A lone arginine stands among the leucines, isoleucines and other mostly nonpolar side chains of a helical binding site on RBP-2_0, a protein from Opiinae. The target sequence, which may be one domain of that protein, is: MGASTSLEEGFTLENMLEQTNRILREATEVITKCLEMEKRAVEDYEKLAVAQIESAFQTIQEKLSEISKRGAIARQCIDKKTSEFTAIRTTMKCNLLECYNKHDKAMEKLKNERSSVHNDASQFKIDAQKILENCLTSGDTLDCLRSHIGELAKQGSDLLKKFDALVKLEAEERIKWGKLVVQCDKRAIEETQKQATKIIQEIIKCCLVAESTLTE

The starting design is a 90-residue minibinder: SVDYARLVDVALDGAVRFLEEHGRPEQAARARRAQERARRDPTPEGHAASLKDLLETLQNVEIPDPGSAEAKELAQLLGIAAFFLMLIQM

Modelled complex:
Amino acid sequence: MGASTSLEEGFTLENMLEQTNRILREATEVITKCLEMEKRAVEDYEKLAVAQIESAFQTIQEKLSEISKRGAIARQCIDKKTSEFTAIRTTMKCNLLECYNKHDKAMEKLKNERSSVHNDASQFKIDAQKILENCLTSGDTLDCLRSHIGELAKQGSDLLKKFDALVKLEAEERIKWGKLVVQCDKRAIEETQKQATKIIQEIIKCCLVAESTLTE
Amino acid sequence: SVDYARLVDVALDGAVRFLEEHGRPEQAARARRAQERARRDPTPEGHAASLKDLLETLQNVEIPDPGSAEAKELAQLLGIAAFFLMLIQM
């Protein structure tokens, strides 16, 4: 079927141009929303990291509260370890942010593709407007438009293919990124909790030694 | 700045002539009404409404030989109408 029949070209052309109009409007909205989401994503992840740190330390705080009730010696043992707990909390925050940063680099190709699609759509609009202006000053505006519409349809079709590919890529990479970050966070939290448990064991040992000394 | 009032009118006039030349007076009358509507309401909304009406009219035109000059001209008019609608809605 050669370059397609005129009816098929017209029907395909109309569909492609409608989809290109959708892409130009939605691409701008999607890119703006993605940029807003990226700004919020860092802030939201920091809030999530703080919440994860607070949750991970809840059991530890409960244990420290129980130990503190034993008396002044127990509180002294806890006070000796205050700087180590602060260091662990800081390390956990840094590790969670590193989980985000490590996997955010994997999204760099997606960010570049968003910019490429936006630039192509903007350039298509500029090129199309130049053609329309030229046709308005030609001797036969309709004939001028008819002679260019096939190429404009091809360019619109190419943009549509790029936009559809971008939407698919975004969906796939967001799922992949989410799984990797969650796994990374889980490991970082487990390591930090292990370190905190070790410090609690040292506090308990401190209490036992001090109590043993007093009973002798 | 693009003169969409002129462009829309050119597309509608071309469609009316096409439909008359190829024996489709009912569709031509509908396209002419859309042209008159666009002239009365030269806002982006008015142009969009007239272009949508034109697209619906042209989409229902059946041409037996898809390789004919008539089919090519119809495809070009459909393309032009859809393209203007796209740009106006931006």

Every complex described here is a computed model, and every binding outcome is a prediction drawn from it, with nothing measured.

That arginine, the target's Arg146, forms a salt bridge with the binder's Glu73 on helix 4. Further along this helix, Ile80, Phe83, Phe84 and Leu87 cover a hydrophobic patch that includes the target's Leu132, Leu145 and Ile149. The binder's helix 1 lies against the target's Leu132, Leu136 and Leu142, while helix 3 reaches the target's Glu14. Each variant is made from the best design so far and compared with it.

Met90Val, at the binder's C-terminus, leaves predicted affinity about the same. Methionine rests against the target's Leu24 and Lys125, whereas the shorter valine only grazes them and Arg25. Close packing at this end of the chain seems to matter little at this stage, and methionine stays.

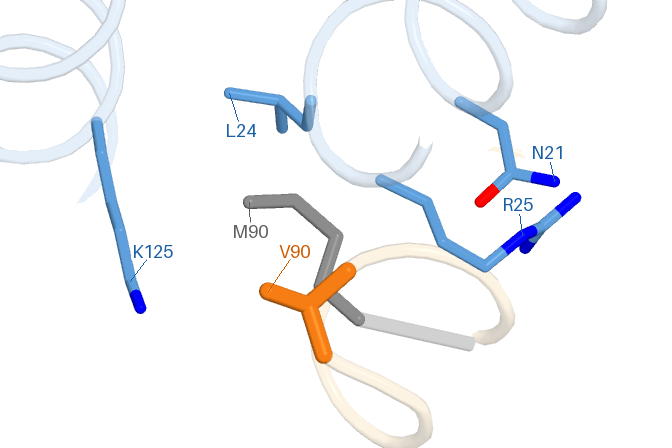
Met90Val near the target's Leu24, Arg25 and Lys125, with the old side chain gray, the new one orange and target residues blue. Each close-up shows one of several predicted models, with close polar atoms joined by dashes; some don't hold up in repeat predictions, and the text doesn't count them.

Leu77Asp, in helix 4, is predicted to diminish binding sharply. The leucine only brushes the target's Leu142, yet with aspartate the model finds no convincing arrangement of the complex. So light a contact cannot explain the loss. Aspartate may put a charge in nonpolar surroundings or unsettle the helix, and it is rejected.

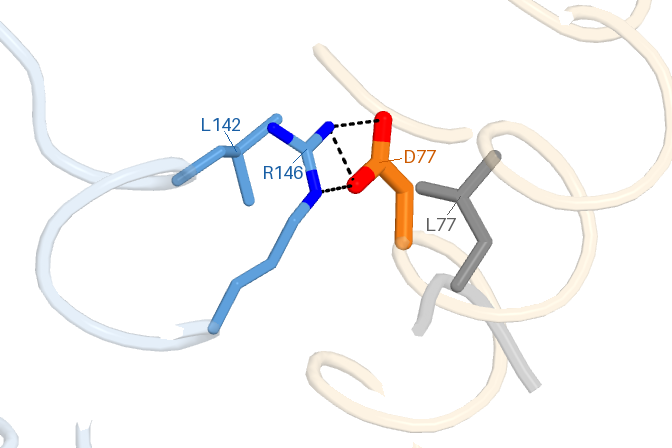
Leu77Asp with the target's Leu142 and Arg146.

With Phe84Leu, also in helix 4, predicted affinity increases. Phenylalanine touches the target's Leu132 and Leu145, and leucine keeps only Leu132. However, the binder's Leu7 now reaches Leu145, and its Leu87 meets the target's Ala128. A smaller hydrophobic side chain probably lets its neighbors settle closer. This variant becomes the best design so far.

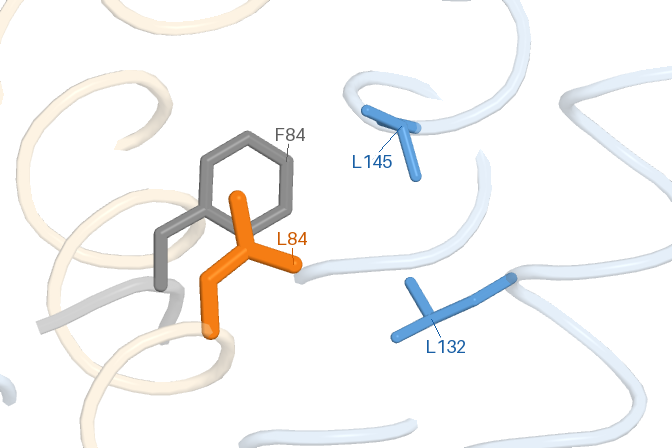
Phe84Leu with the target's Leu132 and Leu145.

Pro66Glu has a neutral predicted effect. This loop proline makes no lasting contact with the target, and glutamate merely skims the target's Ser6 and Leu7. The new charge finds no evident partner, and the substitution is set aside.

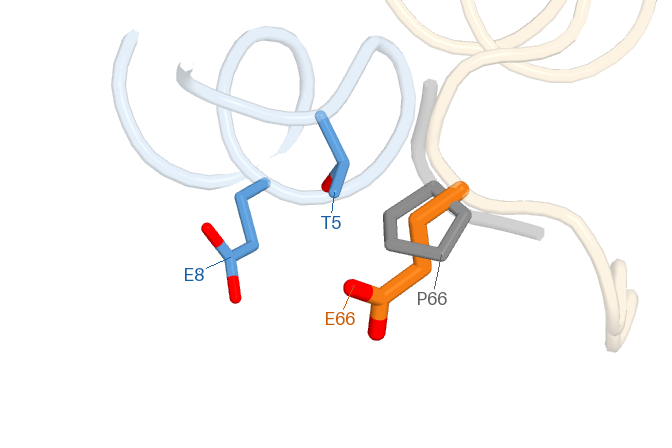
Pro66Glu near the target's Thr5 and Glu8, with the old binder laid onto the new pose.

The Leu85Ala variant ranks about level with the best design so far. Neither side chain at this helix 4 position engages the target consistently. The binder moves a little, bringing its Leu55 and Ala82 against the target's Glu14 and its Leu74 against the target's Leu7, while its Phe83 leaves the target's Phe124. These changes may offset one another, and Leu85 is retained.

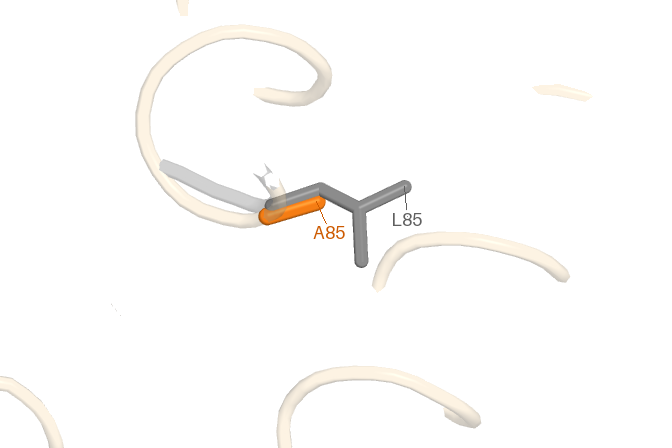
Leu85Ala, with the old binder laid onto the new pose and no target residue close enough to draw.

Together, Pro66Glu and Phe83Ile are predicted to boost binding. Glu66 stays clear of the target. In helix 4, Ile83 keeps the phenylalanine's contacts with the target's Ile149 and Leu152 but trades Phe124 for Ala153. The binder resettles, with its Lys52, Leu55 and Met86 meeting the target's Leu24, Thr20 and Gly156, respectively, while its Leu87 leaves Leu132.

Since Pro66Glu alone was neutral, Phe83Ile is the likely cause, perhaps because a compact, branched side chain fits this aliphatic surface better than a ring. Both substitutions are carried forward.

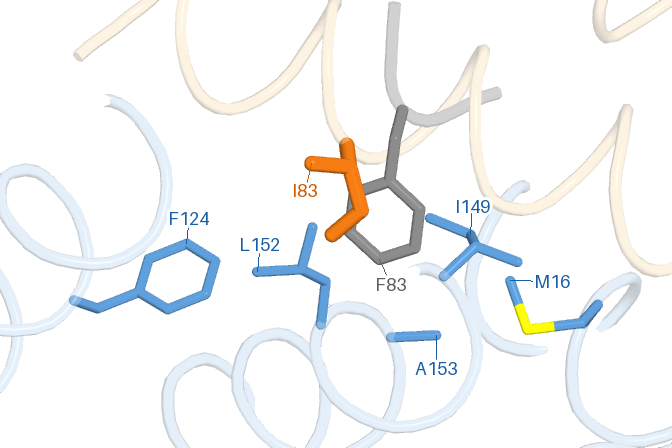
Phe83Ile with the target's Phe124, Ile149, Leu152 and Ala153.

Pairing Leu74Val with Ala82Ile in helix 4 makes no clear difference to predicted affinity. Valine loses the leucine's contact with the target's Leu13. Isoleucine lies against the target's Leu13, Met16 and Leu17, where alanine only grazed Thr20 and Ile23. As the binder shifts, its Leu87 regains the target's Leu132, but Lys52, Leu55 and Gln59 in helix 3 lose contacts. Gains and losses appear to balance, and neither substitution is kept.

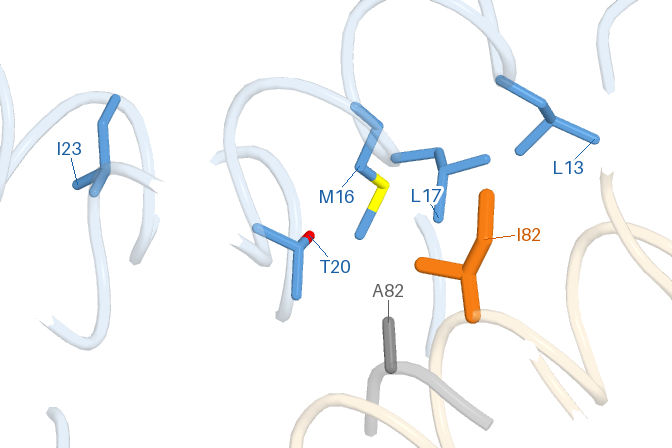
Ala82Ile with the target's Leu13, Met16, Leu17, Thr20 and Ile23.

Predicted affinity decreases when Ala75Leu is combined with Ile80Val. Leu75 presses against the target's Leu13, which alanine only brushed, and Val80 touches the same target residues as isoleucine: Leu145, Arg146 and Ile149. The binder slides, gaining a hydrogen bond from its Gln76 to Arg146 and some packing at its Met86 and Leu87, but losing contacts at its Lys52, Leu55 and Leu74. Crowding at 75 or a looser fit at 80 could be responsible. The pair cannot distinguish them, and both are dropped.

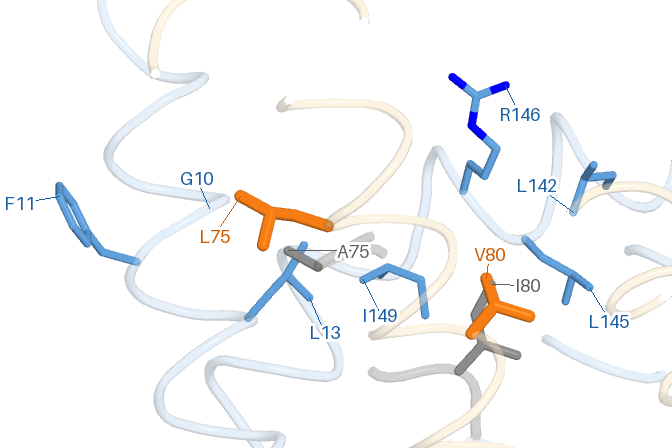
Ala75Leu and Ile80Val with the target's Leu13, Leu145, Arg146 and Ile149.

Asp3Phe, near the binder's N-terminus, leaves the ranking essentially unchanged. Aspartate scarcely reaches the target's Leu136, while phenylalanine spreads across Gln129, Leu132, Glu133 and Leu136. The binder's Gln76 also gains a hydrogen bond to Arg146. But its Val2 loses Gln129 and Glu133, and its Arg6 loses a hydrogen bond to the Leu136 backbone. The ring seems mostly to replace existing interactions, so Asp3 remains.

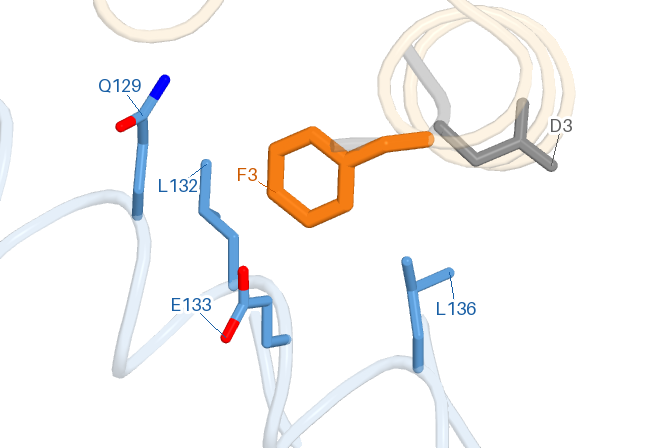
Asp3Phe with the target's Gln129, Leu132, Glu133 and Leu136.

Leu55Ala, in helix 3, makes the binder more likely to bind, by the model. Leucine leans on the target's Thr20, whereas alanine sits against Leu24. The binder's Ala75, Gln76 and Leu78 gain contacts with the target's Leu17, Met16 and Leu24, respectively, while its Lys52, Gln59 and Leu74 give up packing. Removing bulk plausibly lets helix 4 lie more snugly along this target helix. This is now the best design so far.

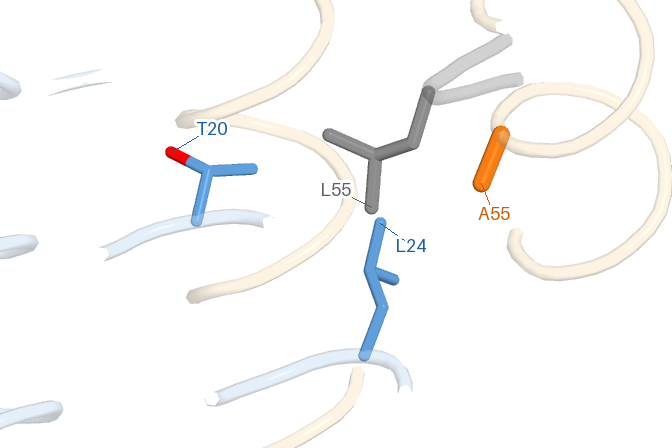
Leu55Ala with the target's Thr20 and Leu24.

For Glu66Phe, the model predicts no real change in binding. Glutamate now just skims the target's Leu13, and phenylalanine rests against Glu14. Proline, glutamate and phenylalanine have all proved comparable here, suggesting a peripheral position with little preference. Glu66 stays.

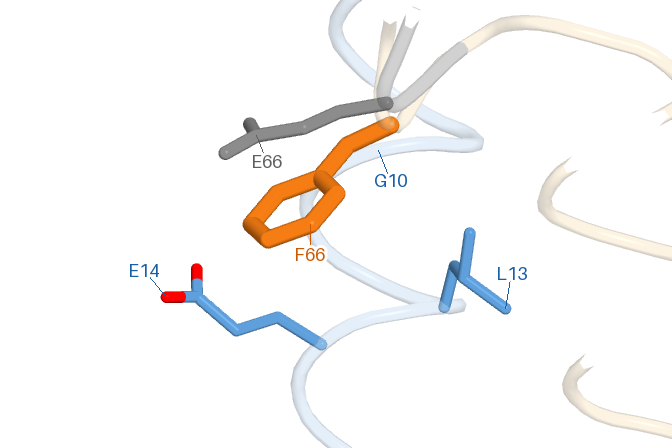
Glu66Phe with the target's Gly10, Leu13 and Glu14.

Predicted affinity holds steady with Glu73Gln. The neutral amide gives up the salt bridge to the target's Arg146 and makes only faint contact with it, and the binder's Gln76 leaves the target's Met16. Salt bridges exposed to water often contribute little, which may be the case here. With nothing gained, glutamate is kept.

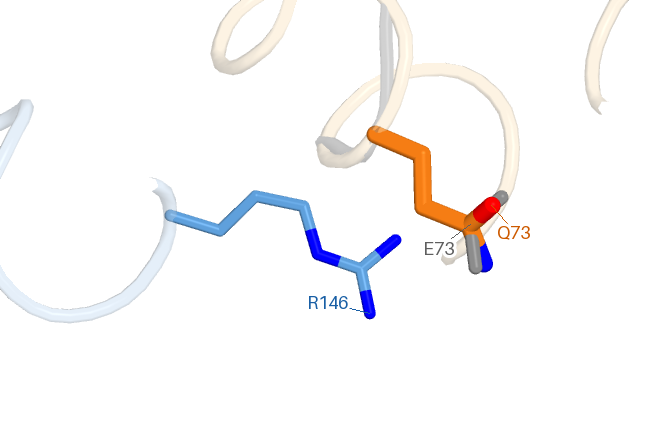
Glu73Gln with the target's Arg146.

Ile80Gln ranks lower. Isoleucine nestles among the target's Leu145, Arg146 and Ile149, but with glutamine the binder adopts a different orientation, and this position touches Leu136 instead. A polar amide is probably a poor match for the nonpolar surface beside the arginine, and Ile80 is retained.

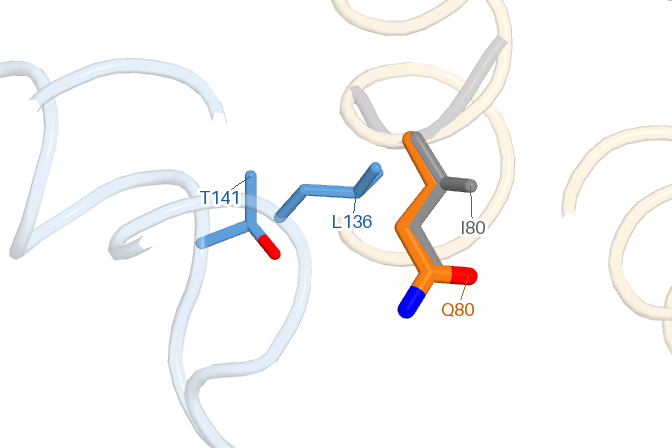
Ile80Gln with the target's Leu136 and Thr141, the old binder laid onto the new pose.

The predicted effect of Leu87Tyr is negative. Leucine fits against the target's Phe124, Lys125 and Ala128, while tyrosine keeps Lys125 but otherwise turns to Gln129 and Leu132. The binder's Val2 loses Leu132, its Tyr4 loses a hydrogen bond to Gln129, and its Gln76 leaves Met16. The ring seems too large for the leucine's place and may displace the binder's N-terminal residues. It is not adopted.

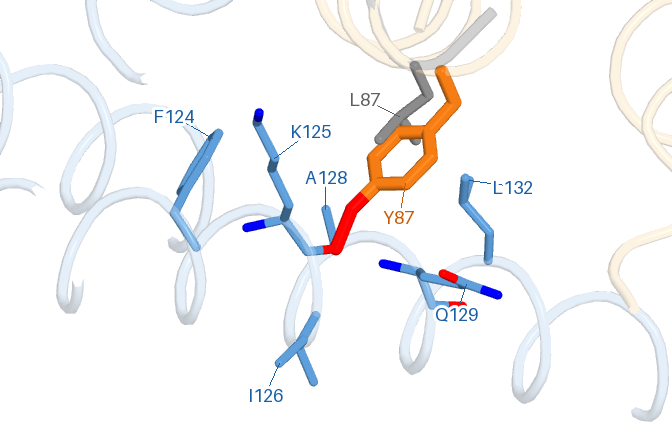
Leu87Tyr with the target's Phe124, Lys125, Ala128, Gln129 and Leu132, the old binder laid onto the new pose.

Gln89Glu, at the end of helix 4, is predicted to bind about as well as the best design so far. Both side chains form a hydrogen bond with the target's Thr28, though glutamate lacks the glutamine's packing there. The binder's Met86 and Met90 pick up the target's Ala27 and Ile31, while its Val2 and Gln76 lose Leu132 and Met16. Either polar group appears to serve, and Gln89 stays.

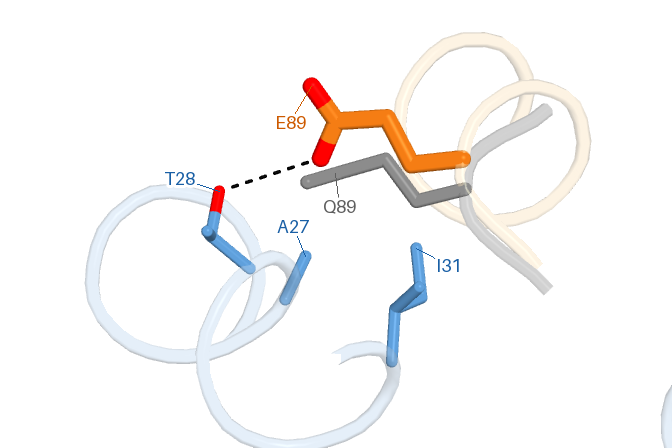
Gln89Glu with the target's Ala27, Thr28 and Ile31.

The best design overall carries Leu55Ala, Pro66Glu, Phe83Ile and Phe84Leu. It ranks far higher than the starting design and has a confidently modeled interface: SVDYARLVDVALDGAVRFLEEHGRPEQAARARRAQERARRDPTPEGHAASLKDLAETLQNVEIPDEGSAEAKELAQLLGIAAILLMLIQM

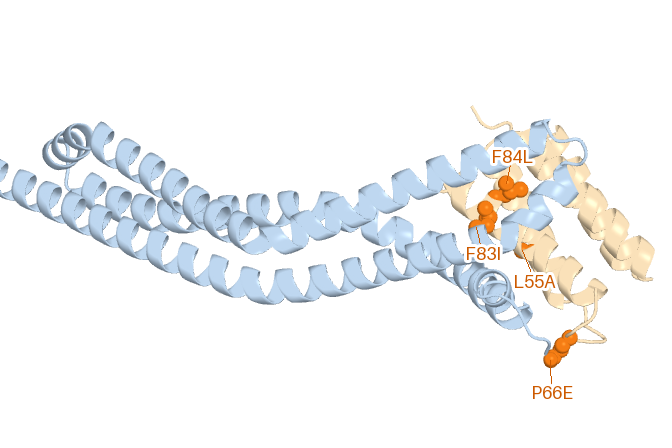
The whole final complex, with the target pale blue, the binder pale orange and side chains that differ from the start as orange spheres.

Against this target, the predictions favor a helix lined with medium-sized aliphatic side chains. The binder's Ile80 covers the target's Leu145, Arg146 and Ile149, and its Ile83 covers Ile149, Leu152 and Ala153. Its Leu84 meets Leu132, and its Leu87 fits against Phe124, Lys125 and Ala128. A small residue at binder position 55 is favored beside the target's Leu24. In the model, the binder's Leu78, Ala82 and Met86 extend the nonpolar surface, while its Leu7 and Val10 add packing from helix 1.

The polar contacts tested are more forgiving: glutamate or glutamine serves at binder position 73, opposite Arg146, and at 89, opposite Thr28. The predictions argue against aromatic rings at binder positions 83, 84 and 87, glutamine at 80, the pairing of Leu75 with Val80 and, most strongly, aspartate at 77. Added bulk at peripheral positions 3 and 66 brings new contacts but no predicted gain in affinity.